# Mutations in a minibinder against an alpha/beta hydrolase family protein

The target is an alpha/beta hydrolase family protein.

Target sequence: MESFTWANTSTDHPEKTKVAVLLPGSGYPVEGPVLFWIGEMLGSLGWHVQAVRWTPDDSPGAAPHEFAANAAEQAFADAPDADQRLIVAKSFSTLCIPWAEKARIPGIWLTPLLTDGSVRITINASSKDDLFIGGSSDGLWDGGRKTESAGTFFEVPGADHSLQISNDWRASQQAQAEVFARVEEFILGLG

Starting minibinder: GERAEIFVFLQDDGTYYVSSYVFDEDDPDSEGLTMDLGYRTEDMLKQLLDSVANFLDDPITFDEFLDAIANDDDNSYTLKMPAKYFMYAVFS

Here is the predicted structure of the unmutated complex.
Amino acid sequence: MESFTWANTSTDHPEKTKVAVLLPGSGYPVEGPVLFWIGEMLGSLGWHVQAVRWTPDDSPGAAPHEFAANAAEQAFADAPDADQRLIVAKSFSTLCIPWAEKARIPGIWLTPLLTDGSVRITINASSKDDLFIGGSSDGLWDGGRKTESAGTFFEVPGADHSLQISNDWRASQQAQAEVFARVEEFILGLG
Amino acid sequence: GERAEIFVFLQDDGTYYVSSYVFDEDDPDSEGLTMDLGYRTEDMLKQLLDSVANFLDDPITFDEFLDAIANDDDNSYTLKMPAKYFMYAVFS
């Protein structure tokens, strides 16, 4: 995997260095619509954005949680030293949730893998302020049912694992606009 | 190389439980990885099949897929493909 500085990263020099990492799904790169516009939003809000891309030799093997955690950790290591850190992760990359909990880093978790045992256990035990966004038509979302988390959950009606309404691009754009509104609210609510 | 199998089980309530197993067919001593893929309605199951259809070792239409599950003694079916395409299609 490789990390790179997002093109729209703020060039302002505020008193506080805010770093967000942008972590892709397995087949959903950071240039995918949902991640792309969140990256643009973060840059406009004064965050340094460090994004990740998979390389052809990347393989999680038998340790997908460690692979996702290493991607998050490497992206932060490649970015400026941060006073404030944020993770934005899609699908596969949400397997880093146990690492993020241990590091006490807030996250925006897009189409999270809620069927994964370690992810679910971590979320249920967490007092951390996280945002979880998933579609009601996403089998990996598991509806947030059986979750007693302190985090904020936003279910997108009819959306699939790409946060799209199947065969309806206009409805998909409208649904994603609601996603971006909730993401912005969450980011602005961080201290 | 690495292979993926998706296991689909028809439930009493008419939904389908889905899980997966990823393994290296060239390293039989290695331990594979099982991942839970959740419960699905028929419509969501069709979306899953459509996402992997072009990568299947044994192509199957959705109607044939439902018939195969229903007629199996364990009400199950296994989809098989290269692991890279499984990961690309399912964990995006």

All structures and binding outcomes described here come from computation rather than experiment.

## E2D + L33N + F91V

Relative to the starting design, the initial parent, predicted affinity following E2D + L33N + F91V decreases sharply. In the parent, Glu2 hydrogen-bonds to target Ser59, Leu33 rests on target Pro64, and Phe91 lies against target Phe92, Leu113 and Leu140. The candidate yields no reliable complex. Reduced hydrophobic contact is a plausible cause, but the mutations cannot be judged separately.

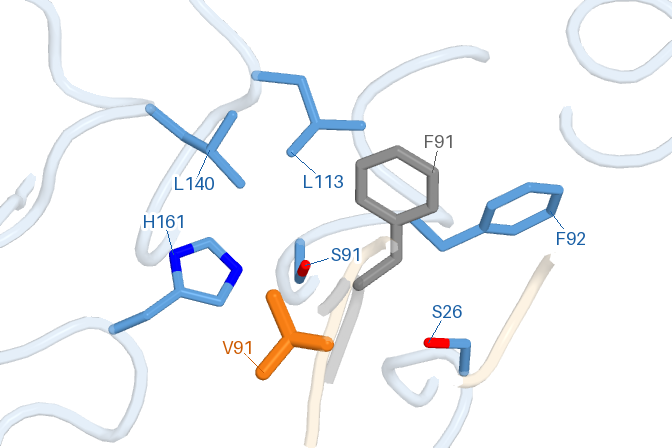
F91V near target Ser26, Phe92, Leu113 and Leu140, with the old side chain gray, the new one orange and target residues blue. These views use one predicted model apiece and draw its polar contacts as dashes; the discussion ignores those that don't recur across predictions.

## L37A

The binder is changed by L37A, and a severe impairment of binding is predicted. Leu37, on the third strand, packs against target Leu140, whereas alanine only grazes target Thr115. Binder Arg40 also leaves target Gly139, and new contacts elsewhere do not compensate. Leucine's nonpolar bulk probably helps seat this strand.

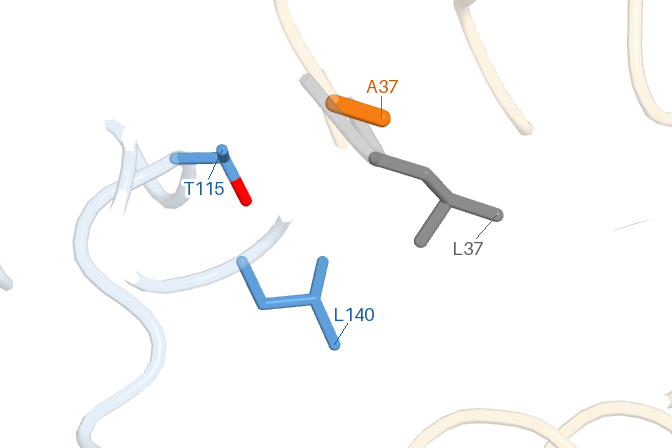
L37A with target Thr115 and Leu140.

## F91A

For modelled binding, F91A is very harmful. In the binder's C-terminal loop, alanine keeps backbone hydrogen bonds to target Ser26 and Ser91 and still touches target Phe92, but it cannot reach target Leu113 or Leu140. Binder Arg40 and Met44 lose their contacts too. Backbone bonding thus appears insufficient without a large side chain filling this hydrophobic site.

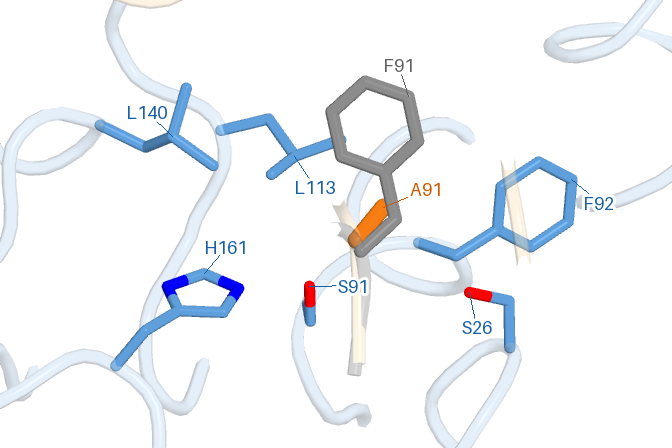
F91A among target Ser26, Ser91, Phe92, Leu113 and Leu140.

## M44F

After M44F, computed binding moves far below that of the parent. Met44, in the first helix, lies against target Ser137, and with phenylalanine no dependable binding arrangement emerges. A rigid ring may not fit where flexible methionine does, although there are no new contacts with which to test this idea.

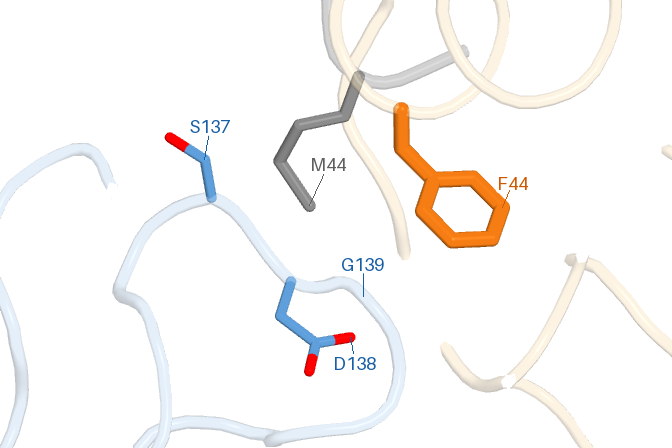
M44F, overlaid on the parent's pose, beside target Ser137, Asp138 and Gly139.

## V90S

The binder carrying V90S is predicted to underperform the parent by a wide margin. Val90, in the third helix, hydrogen-bonds through its backbone to target His161. Serine could form the same bond, so this contact does not explain why the complex becomes uncertain. Valine's nonpolar side chain may help position the binder's C-terminal segment.

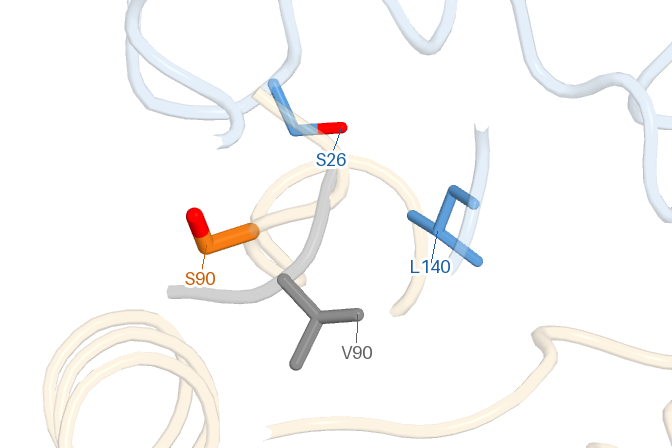
V90S with target Ser26 and Leu140.

## S92E

Predicted affinity following S92E is maintained at about the parent's level. The binder's terminal serine hydrogen-bonds to the backbone of target Gly27. Glutamate gives up that bond but contacts target Tyr28 and bonds to target Ser162 and, through its backbone, His161. Its backbone bonds to target Lys90 and Ser91 persist. The exchanges seem to balance, and the parent stands.

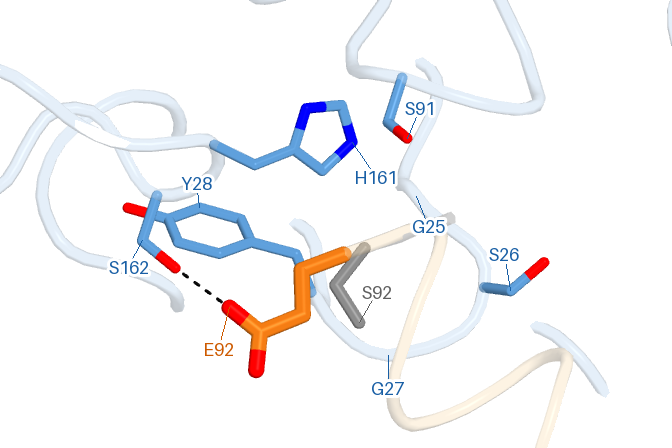
S92E with target Gly27, Tyr28, Ser91, His161 and Ser162.

## E2W + D36A + R40Y

The binder is changed by E2W + D36A + R40Y, and the prediction is enhanced binding. On the first strand, Trp2 trades glutamate's hydrogen bond to target Ser59 for packing on target Gly61 and Ala62. Ala36 keeps the backbone bond to target Thr115 without aspartate's packing, and Tyr40 replaces arginine against target Gly139. Elsewhere, binder Leu33 reaches target Ala62, binder Met35 meets target Asp116, and binder Gln47 bonds to target Asp160.

Flat aromatic rings may suit the exposed backbone around these glycines, though no single mutation can be credited. This candidate becomes the parent.

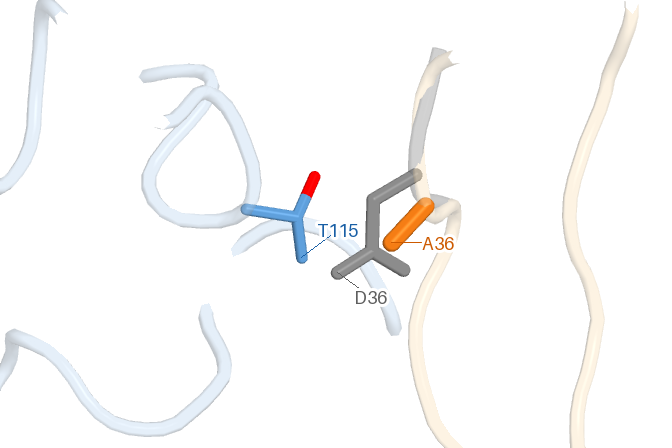
D36A beside target Thr115.

## Y39F

For predicted binding, Y39F is of little consequence. Either ring at this third-strand position merely brushes target Gly139, suggesting that the hydroxyl contributes little. Binder Leu37 loses its packing on target Leu140 at no evident cost, so that contact alone may not account for leucine's importance. The parent is retained.

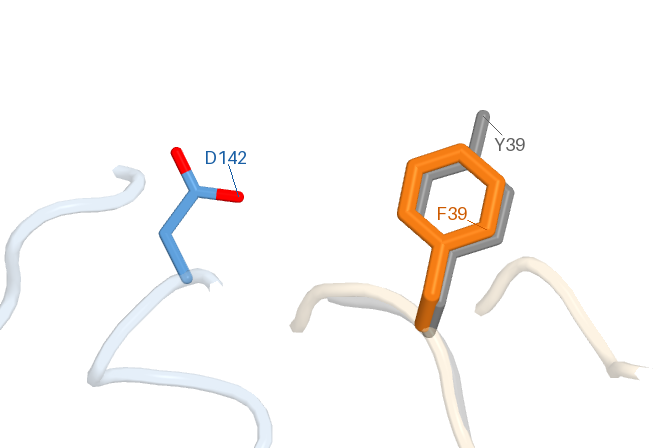
Y39F near target Asp142.

## W2F + A36T + F91Y

After W2F + A36T + F91Y, modelled binding moves downward from the parent. Phe2 still covers target Gly61 and Ala62, Thr36 adds packing on target Thr115, and Tyr91 keeps phenylalanine's hydrophobic partners. However, binder Met35 shifts from target Asp116 to Pro64, and binder Gln47 loses its bond to target Asp160. A hydroxyl may be unwelcome in the nonpolar site around Tyr91, but the contacts single out no cause.

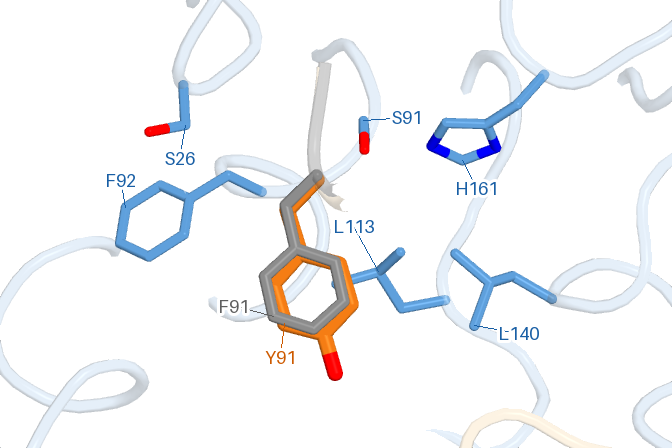
F91Y among target Ser26, Phe92, Leu113, Leu140 and His161.

## Y39K

With Y39K, the binder roughly matches the parent in predicted binding. Lysine, like tyrosine, makes only glancing contact with target Gly139, and binder Leu37 again slips off target Leu140. Tolerance of both phenylalanine and a charged residue suggests that position 39 is peripheral. The mutation is not kept.

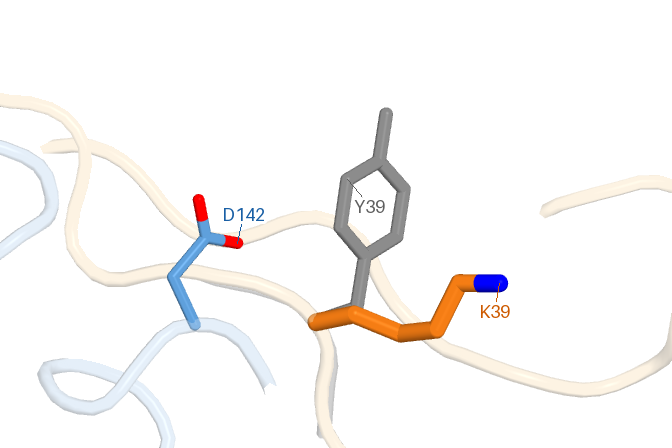
Y39K near target Asp142.

## G38N

Computed affinity following G38N decreases steeply from the parent's. Gly38, on the third strand, only skims target Thr115 and Gly139, whereas asparagine packs against the former and bonds to the backbone of the latter. Meanwhile, binder Met35, Met44 and Gln47 lose their contacts with target Asp116, Ser137 and Asp160, respectively. The added side chain probably wedges the surfaces apart, costing more than its new bond provides.

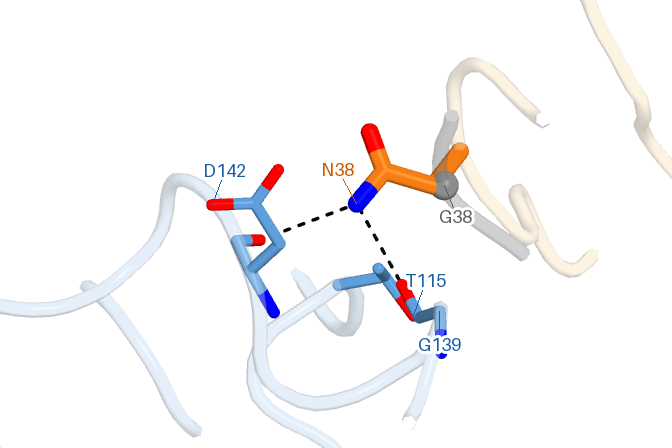
G38N with target Thr115, Gly139 and Asp142.

## L37V + Y40R + F91G

The binder is changed by L37V + Y40R + F91G, and a major impairment is predicted. No credible complex remains. The mutations shorten the side chain facing target Leu140, restore arginine opposite target Gly139, and remove the ring lying against target Phe92, Leu113 and Leu140. The result agrees with the alanine substitutions at binder positions 37 and 91, although the individual effects are unresolved.

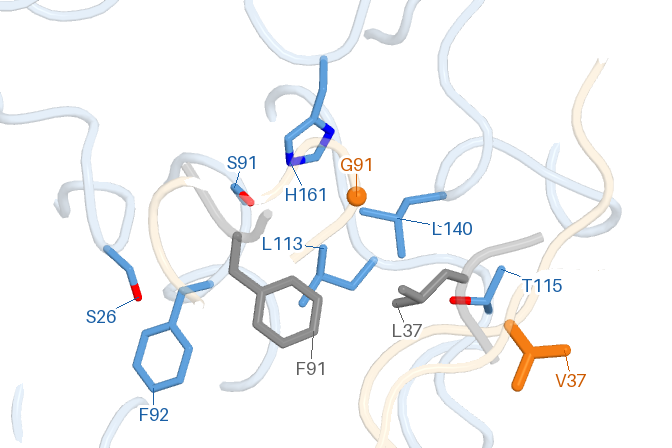
F91G and L37V, overlaid on the parent's pose, with target Phe92, Leu113, Thr115 and Leu140.

## L33M + A36G + L37K

For binding to the target, L33M + A36G + L37K is predicted to be highly detrimental. Met33 preserves leucine's contacts with target Ala62 and Pro64. Gly36 loses the backbone bond to target Thr115, and Lys37 no longer packs on target Leu140. The bond from binder Gln47 to target Asp160 also disappears. Glycine may loosen the strand, and charged lysine is a poor partner for a leucine, but neither effect is isolated.

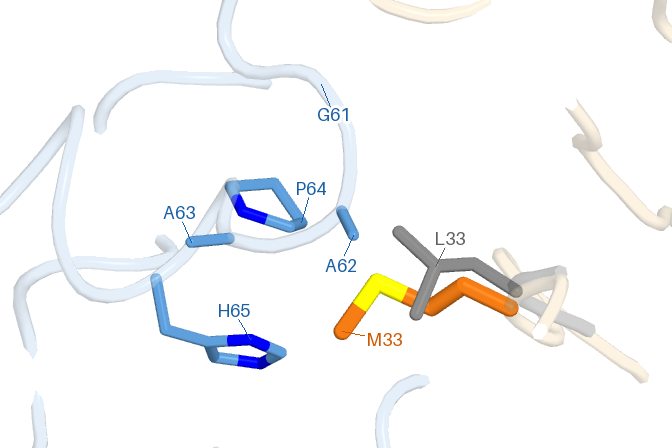
L33M with target Gly61, Ala62, Pro64 and His65.

## M87Y

After M87Y, predicted binding moves upward from the parent. Met87, in the third helix, packs only on target Phe92. Tyrosine keeps this contact, extends to target Pro60 and Pro64, and hydrogen-bonds to the backbone of target Gly61. Binder Met35 gains target Leu95, and the backbone of binder Tyr88 bonds to target Ser26 and Gly27.

Aromatic rings pack well against prolines, and the hydroxyl supplies a polar anchor, which together probably explain the gain. This candidate becomes the parent.

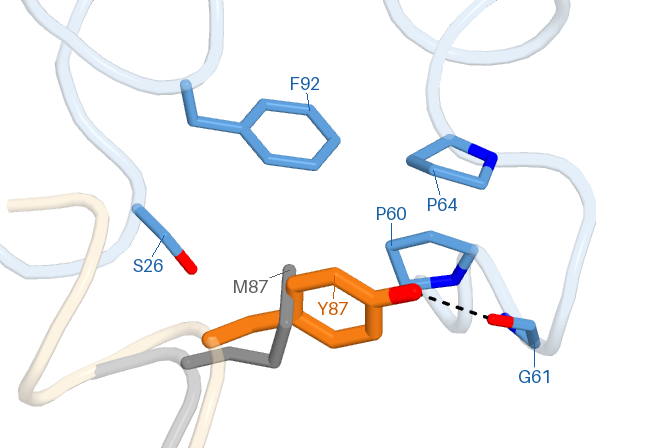
M87Y with target Ser26, Pro60, Gly61, Pro64 and Phe92.

## A36L

The binder bearing A36L is expected to bind about as well as the parent. Leucine retains alanine's backbone bond to target Thr115 and adds no packing of its own. Binder Met35 gains target Pro64, while binder Tyr88 loses its bond to target Ser26. Position 36 appears to act mainly through its backbone, and alanine stays.

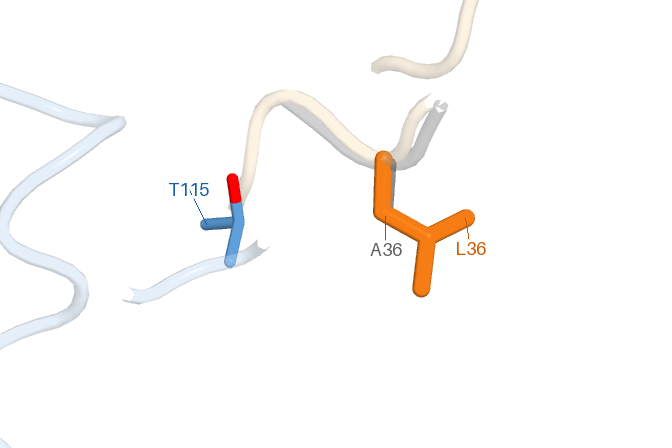
A36L beside target Thr115.

## E31M + Y40S + F91S

Against the parent, predicted affinity following E31M + Y40S + F91S decreases greatly. Loop residue 31 hardly meets target Ala62 as either glutamate or methionine. Ser40 loses tyrosine's contact with target Gly139, and the binder's new Ser91 adds hydrogen bonding to target Ser26 but no longer reaches target Leu140. Binder Met35 leaves target Leu95, and binder Gln47 moves from target Asp160 to Ser137. Loss of the aromatic rings is the likeliest explanation, though their shares cannot be separated.

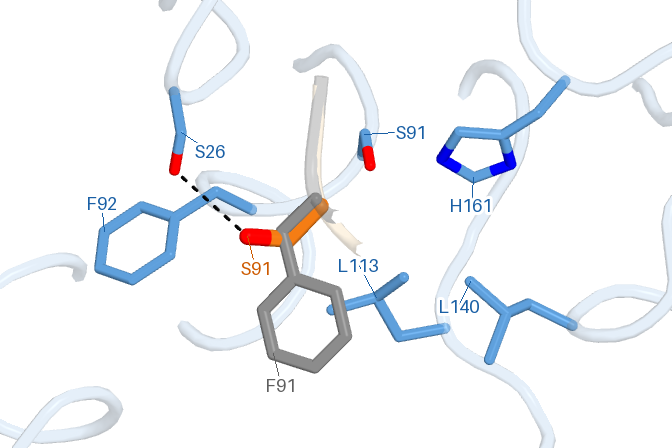
F91S among target Ser26, Ser91, Phe92, Leu113 and Leu140.

## The final design

The best design carries E2W + D36A + R40Y + M87Y. It is predicted to bind far better than the starting design, with a confidently modelled interface.

Final sequence: GWRAEIFVFLQDDGTYYVSSYVFDEDDPDSEGLTMALGYYTEDMLKQLLDSVANFLDDPITFDEFLDAIANDDDNSYTLKMPAKYFYYAVFS

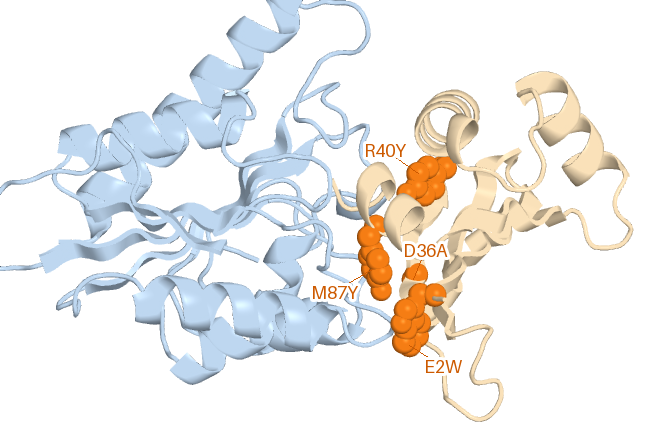
The final complex, with the target pale blue, the binder pale orange and side chains that differ from the start as orange spheres.

## What the target asks of a binder

The predictions favor phenylalanine at binder position 91, against target Phe92, Leu113 and Leu140, within a C-terminal segment whose backbone bonds to target Ser26, Gly27, Lys90, Ser91 and His161. They also favor Val90 in that segment and tyrosine at position 87, which spans target Pro60, Pro64 and Phe92 and bonds to Gly61.

Along the binder's third strand, the preferred features are a backbone bond from position 36 to target Thr115, leucine at 37 and glycine at 38. Flexible Met44 suits target Ser137, and the bond from binder Gln47 to target Asp160 accompanies the better designs. Binder Trp2, over target Gly61 and Ala62, and Tyr40, over target Gly139, are supported as a group with Ala36. Binder positions 39 and 92 tolerate the substitutions tried, and 36 accepts leucine.

The predictions argue against smaller or more polar residues at binder positions 37, 90 and 91, and against added bulk at 38 or a ring at 44. Extra hydrogen bonds are not expected to help when they come at the expense of hydrophobic packing or close fit.